Nanobody substitutions against a POTRA domain-containing protein

The target was a POTRA domain-containing protein from Alphaproteobacteria, possibly a single domain of it. The site spanned strands and adjoining loops, mixing hydrophobic side chains with charged and polar ones.

Target sequence: MKLFNWLLGVSFCFLNSYGEKMSYVPGTEDIPLMEGTSHITEEPNVFDASQGRVSISKVISSSQIREIESFYENSLVNLGWKGLSKNKYQRGNQLLDIKIDPMGEKTLITFELKESR

Starting binder, a 126-residue nanobody: QVQLVESGGGPVEAGGSLRLSCAASGRISSNDVLAWFRQAPGKEREFLSVLFLAIDEASIADSVKGRFTMSRDPAKITVYLQMNGLKPEDTAVYYCAAVDLFSIPVSPNADSFDDWGQGTQVTVSS

This is the structural model for those sequences.
Amino acid sequence: MKLFNWLLGVSFCFLNSYGEKMSYVPGTEDIPLMEGTSHITEEPNVFDASQGRVSISKVISSSQIREIESFYENSLVNLGWKGLSKNKYQRGNQLLDIKIDPMGEKTLITFELKESR
Amino acid sequence: QVQLVESGGGPVEAGGSLRLSCAASGRISSNDVLAWFRQAPGKEREFLSVLFLAIDEASIADSVKGRFTMSRDPAKITVYLQMNGLKPEDTAVYYCAAVDLFSIPVSPNADSFDDWGQGTQVTVSS
């Protein structure tokens, strides 16, 4: 179990002192997972590109697009991310792109985390 | 690649039911996404449903919600489309499709899917 895995107030997944499991996007230390979201993969797809490392994680949600956008607008700002444009955030050398793709009644959410070299 | 074979099509009267099957084989992993599409004469392929193998979770298009259900056989990679309350406008060739979840982009667009079956004809008479 890693130590407290969100840098600016994200709870660590350790010692069950609260009885609730803290959830985060797979492959990230502190990007929160919206309630009612299912992990599609346990591990991110990670690769090195010319501009730096790219990590891709995918989850599925029954929430509406606007609810998903609102959740991340609020939570990411509280974690020190700066909004660049709709569903795009920057924190230091990290860029986060959140792609939201409705697939019928459920929505696929793709987190693309880029870390520049 | 994933090989896909649809079956279960045929003629059916309006108001009736039909269950389509898609047998998937070849290189299949938990990262694969399986979907049903249909193509009516003179129209483009229409997304109907998707199943995420990794979590055994399906999603249905709004246009057929409440009438169509997607599921799979837990013992093998065979997916089903249960179609109830069929209407003449459901007449189409029904296709099973597959794509790796990490291919870009995964969307309800037919262009997002890499592997296709030959299709099975459903004809709904009035």
């Amino acid at each position: 179990m890693k130590l407290f895995n969100w840098l600016l107030g994200v709870s660590f997944c350790f010692l069950n002192s609260y009885g609730e499991k803290m959830s985060y996007v797979p492959g990230t230390e502190d990007i929160p997972l919206m309630e009612g979201t299912s992990h599609i993969t346990e591990e991110p797809n990670v690769f090195d590109a010319s501009q730096g490392r790219v990590s891709i994680s995918k989850v599925i949600s029954s929430s509406q697009i606007r609810e998903i956008e609102s959740f991340y607008e609020n939570s990411l700002v509280n974690l020190g991310w700066k909004g660049l444009s709709k569903n795009k955030y920057q924190r230091g050398n990290q860029l986060l792109d959140i792609k939201i793709d409705p697939m019928g009644e459920k929505t696929l959410i793709t987190f693309e985390l880029k870390e520049s070299r | 690649q994933v090989q896909l074979v649809e079956s279960g099509g045929g003629p059916v009267e309006a108001g009736g039911s039909l269950r389509l099957s898609c047998a998937a084989s070849g290189r299949i992993s938990s990262n694969d996404v399986l979907a049903w599409f249909r193509q009516a004469p003179g129209k483009e392929r229409e997304f109907l449903s998707v199943l995420f193998l990794a979590i055994d979770e399906a999603s249905i298009a709004d246009s057929v919600k409440g009438r169509f259900t997607m599921s799979r056989d837990p013992a093998k990679i065979t997916v089903y489309l249960q179609m109830n309350g069929l209407k003449p406008e459901d007449t189409a060739v029904y296709y099973c499709a597959a794509v790796d979840l990490f291919s870009i982009p995964v969307s309800p667009n037919a262009d997002s899917f890499d592997d296709w079956g030959q299709g099975t004809q459903v004809t709904v008479s009035s």

All structures and changes in binding were computed, and none was measured at the bench. Numbering ran sequentially along each chain, without an antibody scheme. Each mutant was made from, and compared with, the best design up to that point, called the working design.

1. A54H in CDR2, with F102L, I104N and P108A in CDR3, was predicted to favor binding. Ala54 had packed only on target Ile40, whereas the larger, polar histidine also reached Thr41 and Glu42. Leu102 kept the phenylalanine's contacts with target Thr41 and Asn45, gave up Ile56 and Lys58, and added a backbone hydrogen bond to Asn45. Asn104 and Ala108 only grazed the target, while binder Val106 and Ser107 gained packing on target Met103 and Asp101, respectively. No substitution could be credited alone, and all four entered the working design.

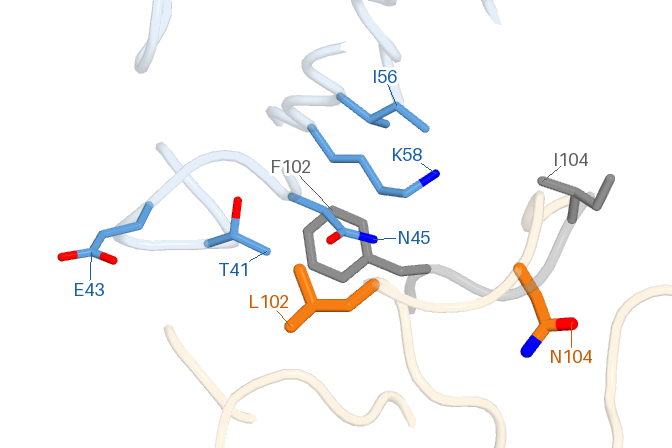
F102L and I104N beside target Thr41, Asn45, Ile56 and Lys58, with old side chains gray, new ones orange and target residues blue. The close-ups each come from a single predicted structure, whose polar contacts are dashed; some don't hold up in repeat predictions, and the text doesn't count them.

2. The S107T mutant's affinity was estimated to be close to that of the working design. Threonine preserved the hydroxyl at this CDR3 position and lay against target Asp101, as serine had. Binder Ser30 and Asn31 gained hydrogen bonds to target Glu42 without evident benefit. Ser107 was retained.

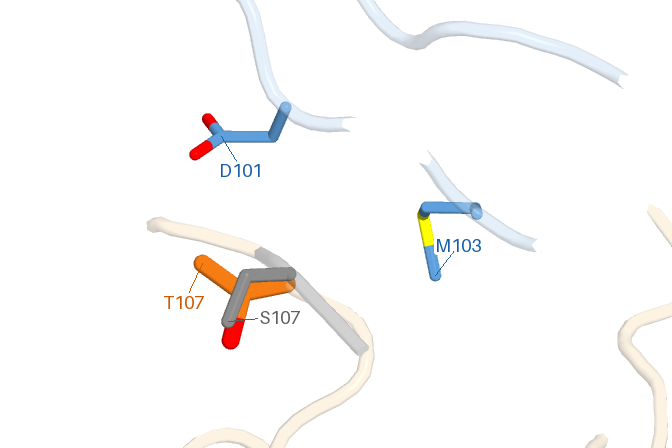
S107T beside target Asp101 and Met103.

3. The mutant carrying H54P, S59N, L102F and F113L was expected to bind far more weakly than the working design. It could not be placed reliably on the target, so its contacts were unknown. In CDR2, Ser59 had hydrogen-bonded to the backbone of target Met103, Glu105 and Lys106, an arrangement that a longer amide might not reproduce. Proline might also have distorted CDR2, and the two CDR3 substitutions could not be excluded as causes. None was kept.

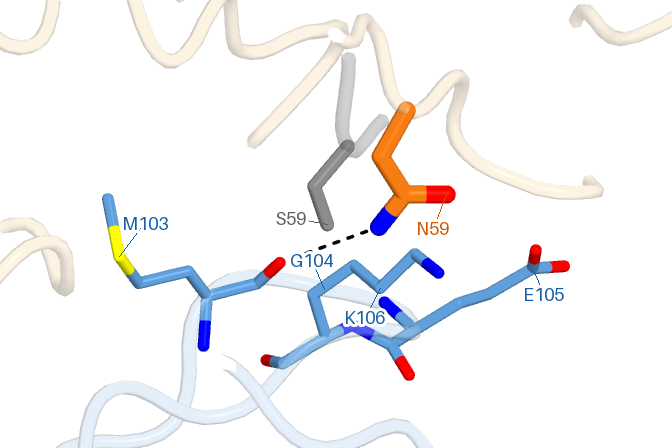
S59N beside target Met103, Gly104, Glu105 and Lys106.

4. In the prediction, S59I with L102A seemed to hurt binding badly, and no dependable complex emerged. Isoleucine offered no hydroxyl for the target backbone around Glu105, and alanine removed most of the side chain that had rested on target Thr41 and Asn45. Either loss could have been responsible, and both substitutions were dropped.

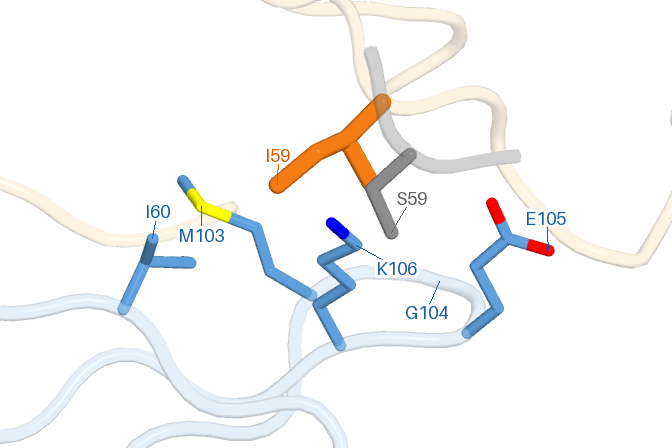
S59I beside target Ile60 and Met103 through Lys106.

5. Computed binding after S59N and L102N was far worse than that of the working design. The binder's placement was again uncertain. Asparagine could in principle hydrogen-bond at position 59, though with a different reach from serine, while at 102 it replaced a hydrophobic packing group with a polar one. The working design stayed as it was.

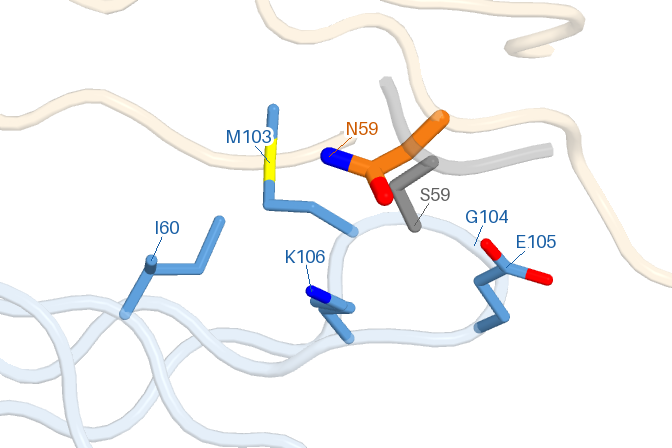
S59N with target Ile60, Met103, Glu105 and Lys106.

6. N104Q and S107Y within CDR3 were predicted to disfavor binding. Gln104, like the asparagine, only brushed target Lys58. Tyr107 stayed against target Asp101 and added packing and a hydrogen bond with Lys99, but binder Val106 lost its contact with target Leu108. The bulky ring may have gained its contacts at the expense of this neighboring hydrophobic one. Neither substitution was kept.

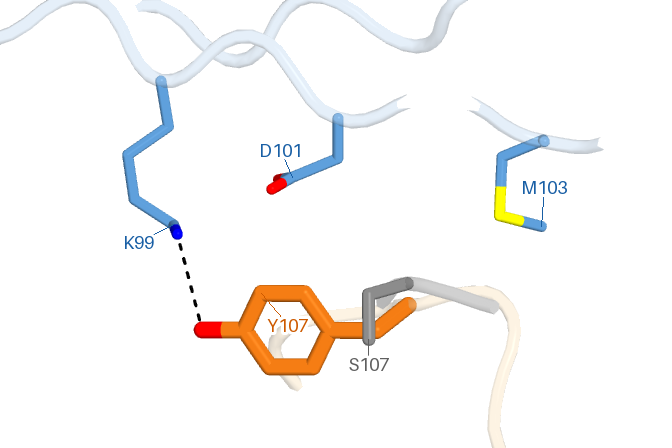
S107Y beside target Lys99, Asp101 and Met103.

7. The affinity of the mutant with H54R, I55Y, S59W and L101M was estimated to be lower than that of the working design. The binder adopted a different pose, in which residues 54, 55 and 101 all left target Ile40. Arg54 formed salt bridges with target Asp97 and Glu112 but sat near the like-charged Lys88. Tyr55 met target Leu95, Glu112 and Lys114, and Met101 met Ile56 and Glu112. Trp59 traded the serine's hydrogen bonds for packing along the target stretch from Phe47 to Val54. These contacts apparently did not make up for the original interface, and the mutant was set aside.

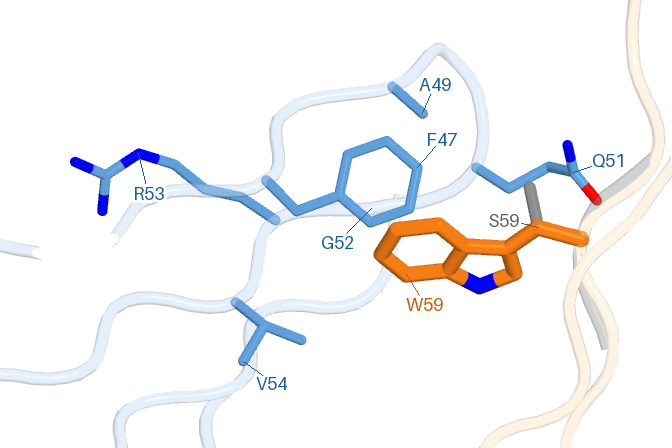
S59W near target Phe47, Ala49 and Gln51 through Val54, with the old binder laid onto the new pose.

8. The S29D mutant was expected to bind on par with the working design. Neither residue made lasting contact from this CDR1 position, which probably explained why the charge was tolerated. Binder Leu102 lost its packing on target Asn45 at no clear cost. Ser29 stayed.

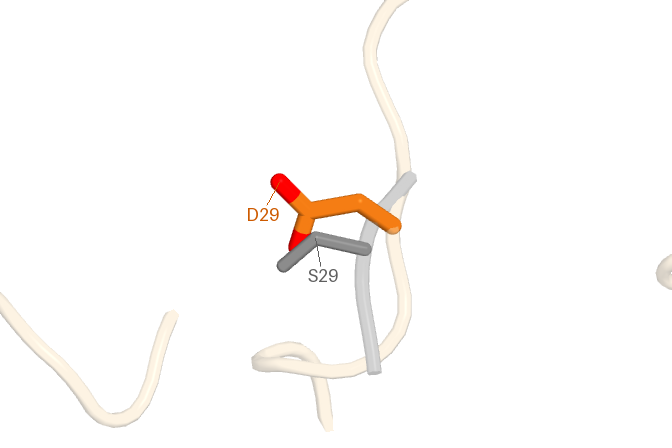
S29D, with no target residue near enough to be drawn.

9. As modelled, S103T seemed to help binding. Ser103 in CDR3 had made no stable contact, and threonine only skimmed target Asn45. However, binder Asn31 gained a hydrogen bond to the backbone of target Glu42, and the backbone of binder Asn104 gained one to target Lys58. The branched side chain may have acted indirectly, by shaping the loop. Thr103 joined the working design.

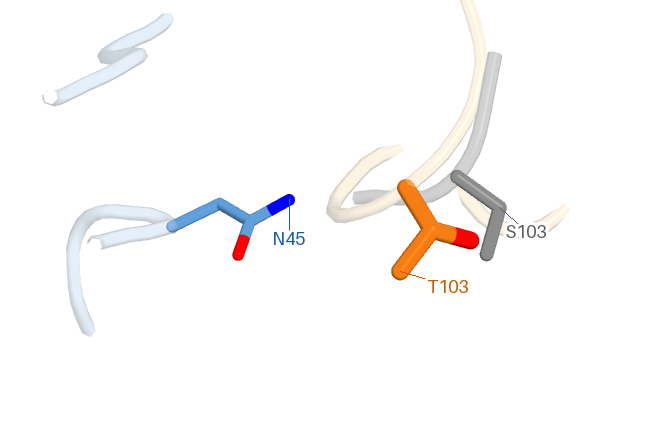
S103T beside target Asn45.

10. Predicted binding after S59T, L101S, L102I and A108K was far worse than that of the working design, and the pose shifted. Despite its hydroxyl, Thr59 bonded only to the backbone of target Met103, losing Glu105 and Lys106. Leu101 had covered target Ile40, Thr41 and Lys58, whereas the small, polar serine hardly reached Lys58. Ile102 lost the packing and backbone bond at target Asn45, and Lys108 remained peripheral. Binder Val106 and Ser107 also came away from target Met103 and Asp101. The mutant was discarded.

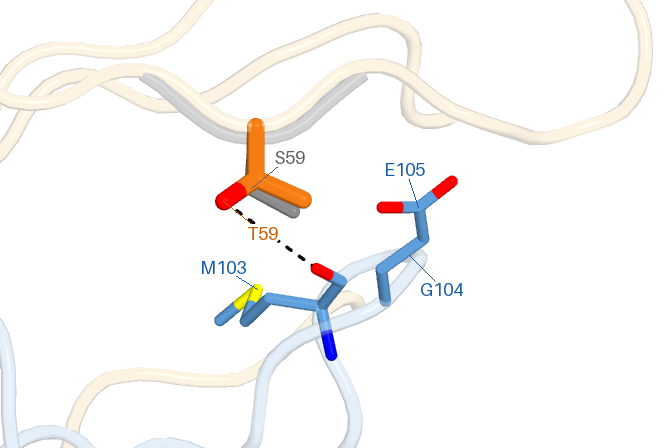
S59T near target Met103, Gly104 and Glu105, with the old binder laid onto the new pose.

11. S59G and S107G within the binding loops were predicted to disfavor binding strongly. No trustworthy pose was obtained. The glycines removed the side chains that had engaged the target's Met103 to Lys106 turn and Asp101, and may also have made the binder's backbone more flexible. Both serines were retained.

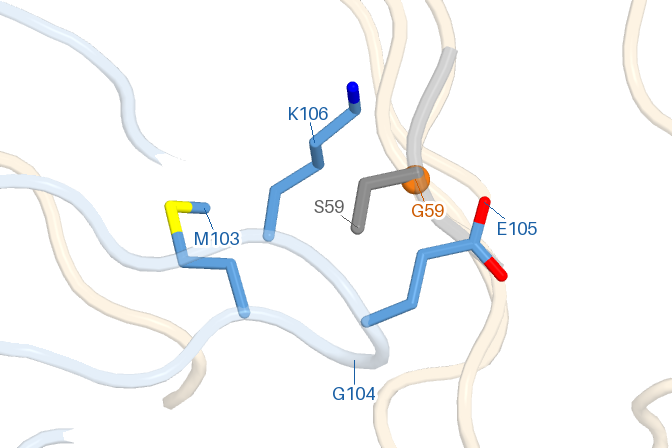
S59G beside target Met103 through Lys106.

12. The affinity of S107T, now alongside Thr103, was estimated to be close to that of the working design. Threonine again rested on target Asp101, its extra methyl group adding no new partner. It was not adopted.

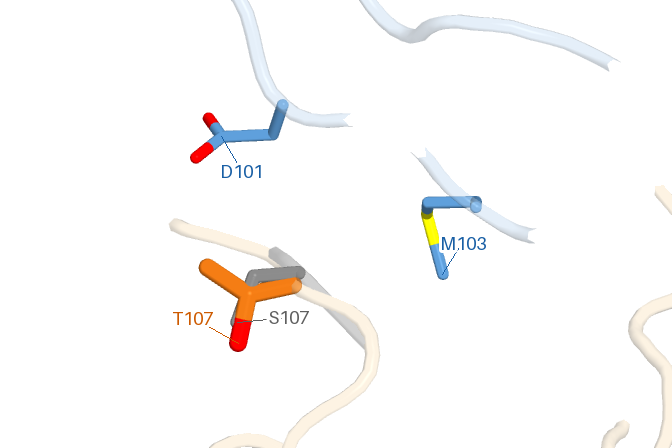
S107T with target Asp101 and Met103.

13. The mutant with F52D and L101I was expected to show far weaker binding than the working design, and its pose was unresolved. Phe52 in CDR2 had lain across target Ile40 and Ile60, a hydrophobic patch where burying a carboxylate would probably be costly. Isoleucine's different branching might also have upset the fit of residue 101 against target Ile40, Thr41 and Lys58. Neither was carried forward.

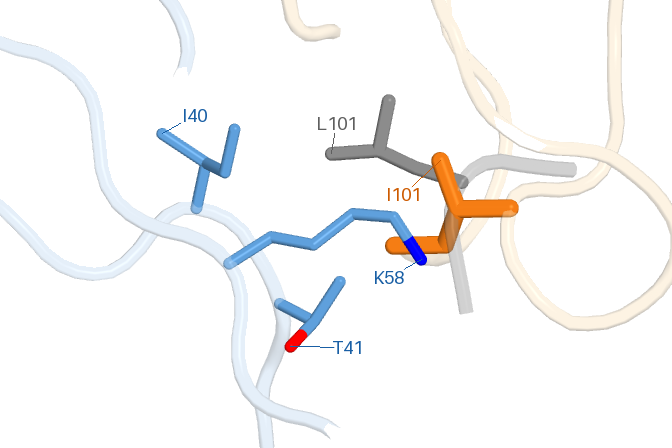
L101I near target Ile40, Thr41 and Lys58, with the mutant laid onto the earlier design's pose.

14. In the model, P105D seemed neutral for binding. Neither proline nor aspartate held a contact with the target, and CDR3 apparently did not depend on proline's rigidity here. Pro105 remained.

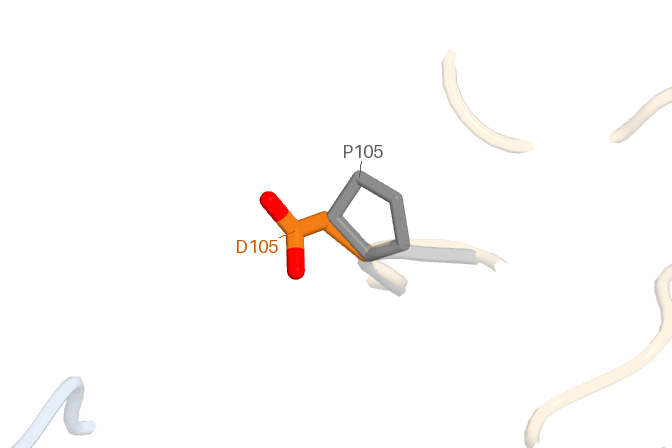
P105D, with no target residue close enough to be shown.

15. Computed binding after V50A, E57Q, S59N and T103L was far worse than that of the working design. In CDR2, Ala50 scarcely reached target Met103, and neutral Gln57 lost the salt bridge to target Lys106. Asn59 kept hydrogen bonds to the backbone of target Met103 and Glu105, but not Lys106. Leu103 found no steady partner, while binder Leu101 and Asn104 lost contacts with target Lys58, and Val106 with Met103. New contacts from binder Phe52 and His54 evidently did not compensate, and the mutant was rejected.

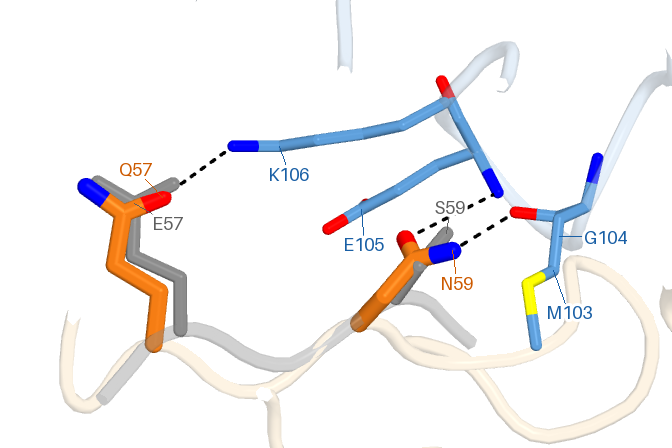
S59N and E57Q beside target Met103 through Lys106.

16. V33A in CDR1 and D114S in CDR3 were predicted to favor binding. Neither position was in steady contact with the target before or after. Binder Ser30 gained packing on target Glu42, while Leu101 lost its packing on target Lys58. The contacts did not explain the improvement, though altered loop positioning was possible. Both substitutions entered the working design.

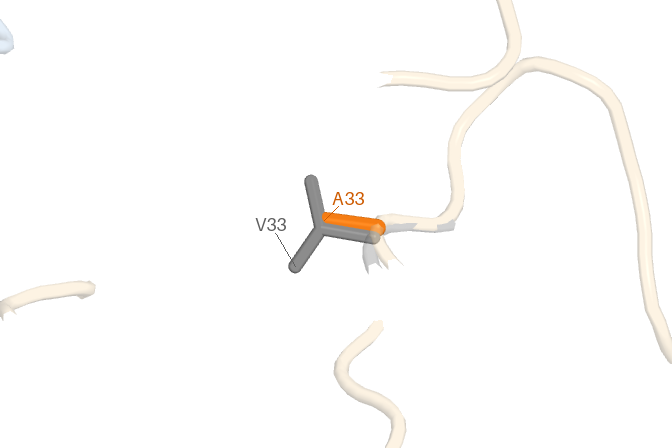
V33A, with no target residue within drawing range.

17. The affinity of the mutant with H54K and S107G was estimated to be close to that of the working design. Lys54 covered target Ile40, Thr41 and Glu42 as histidine had, without forming a salt bridge. Gly107 lost target Asp101 and binder Leu101 lost Thr41, perhaps offset by binder Val106 and Ala108 settling against target Lys58 and Met103. The tolerance of Gly107 here suggested that S59G had been the main liability in mutant 11. The working design was unchanged.

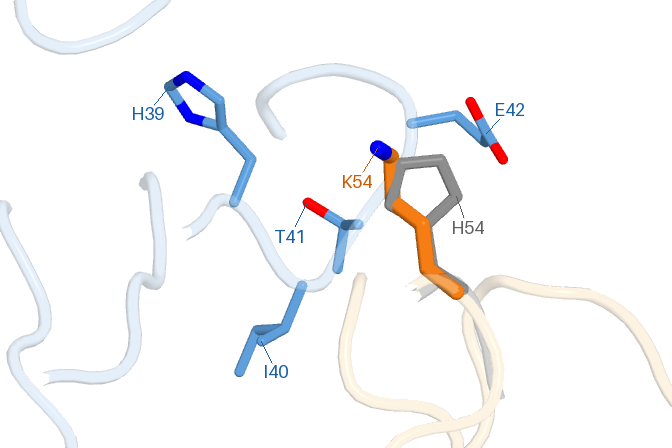
H54K beside target His39, Ile40, Thr41 and Glu42.

The best design overall was mutant 16, carrying V33A, A54H, F102L, S103T, I104N, P108A and D114S. It was predicted to bind far better than the starting design, with a confidently modelled interface.

Final sequence: QVQLVESGGGPVEAGGSLRLSCAASGRISSNDALAWFRQAPGKEREFLSVLFLHIDEASIADSVKGRFTMSRDPAKITVYLQMNGLKPEDTAVYYCAAVDLLTNPVSANADSFSDWGQGTQVTVSS

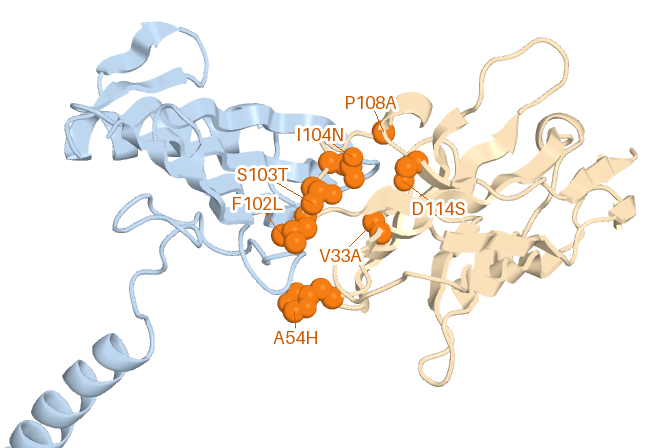
The whole final complex, with the target pale blue, the binder pale orange and side chains that differ from the start as orange spheres.

The predictions favored a binder with a small hydroxyl side chain, Ser59, against the backbone of the target's Met103 to Lys106 turn. Every mutant that replaced it fared worse, although each carried other substitutions too. Nearby, binder Glu57 and Lys65 complemented the charges of target Lys106 and Glu105, binder Ile60 paired backbones with Glu105, and the binder's hydrophobic Phe47, Val50 and Val106 surrounded target Met103.

Around target Ile40, the favored design used aromatic Phe52, aliphatic Leu101 and a residue at 54 long enough to reach Glu42, with histidine and lysine both apparently suitable. Binder Ser30 and Asn31 supplied hydrogen bonds to that glutamate. In CDR3, the predictions favored Leu102 and Thr103, with backbone bonds to target Asn45 and Lys58, and a small residue at 107. They tolerated aspartate at binder positions 29 and 105. On the evidence of combined substitutions, they argued against replacing Ser59 or Leu101, putting a charge at 52, neutralizing Glu57 or adding bulk at 107.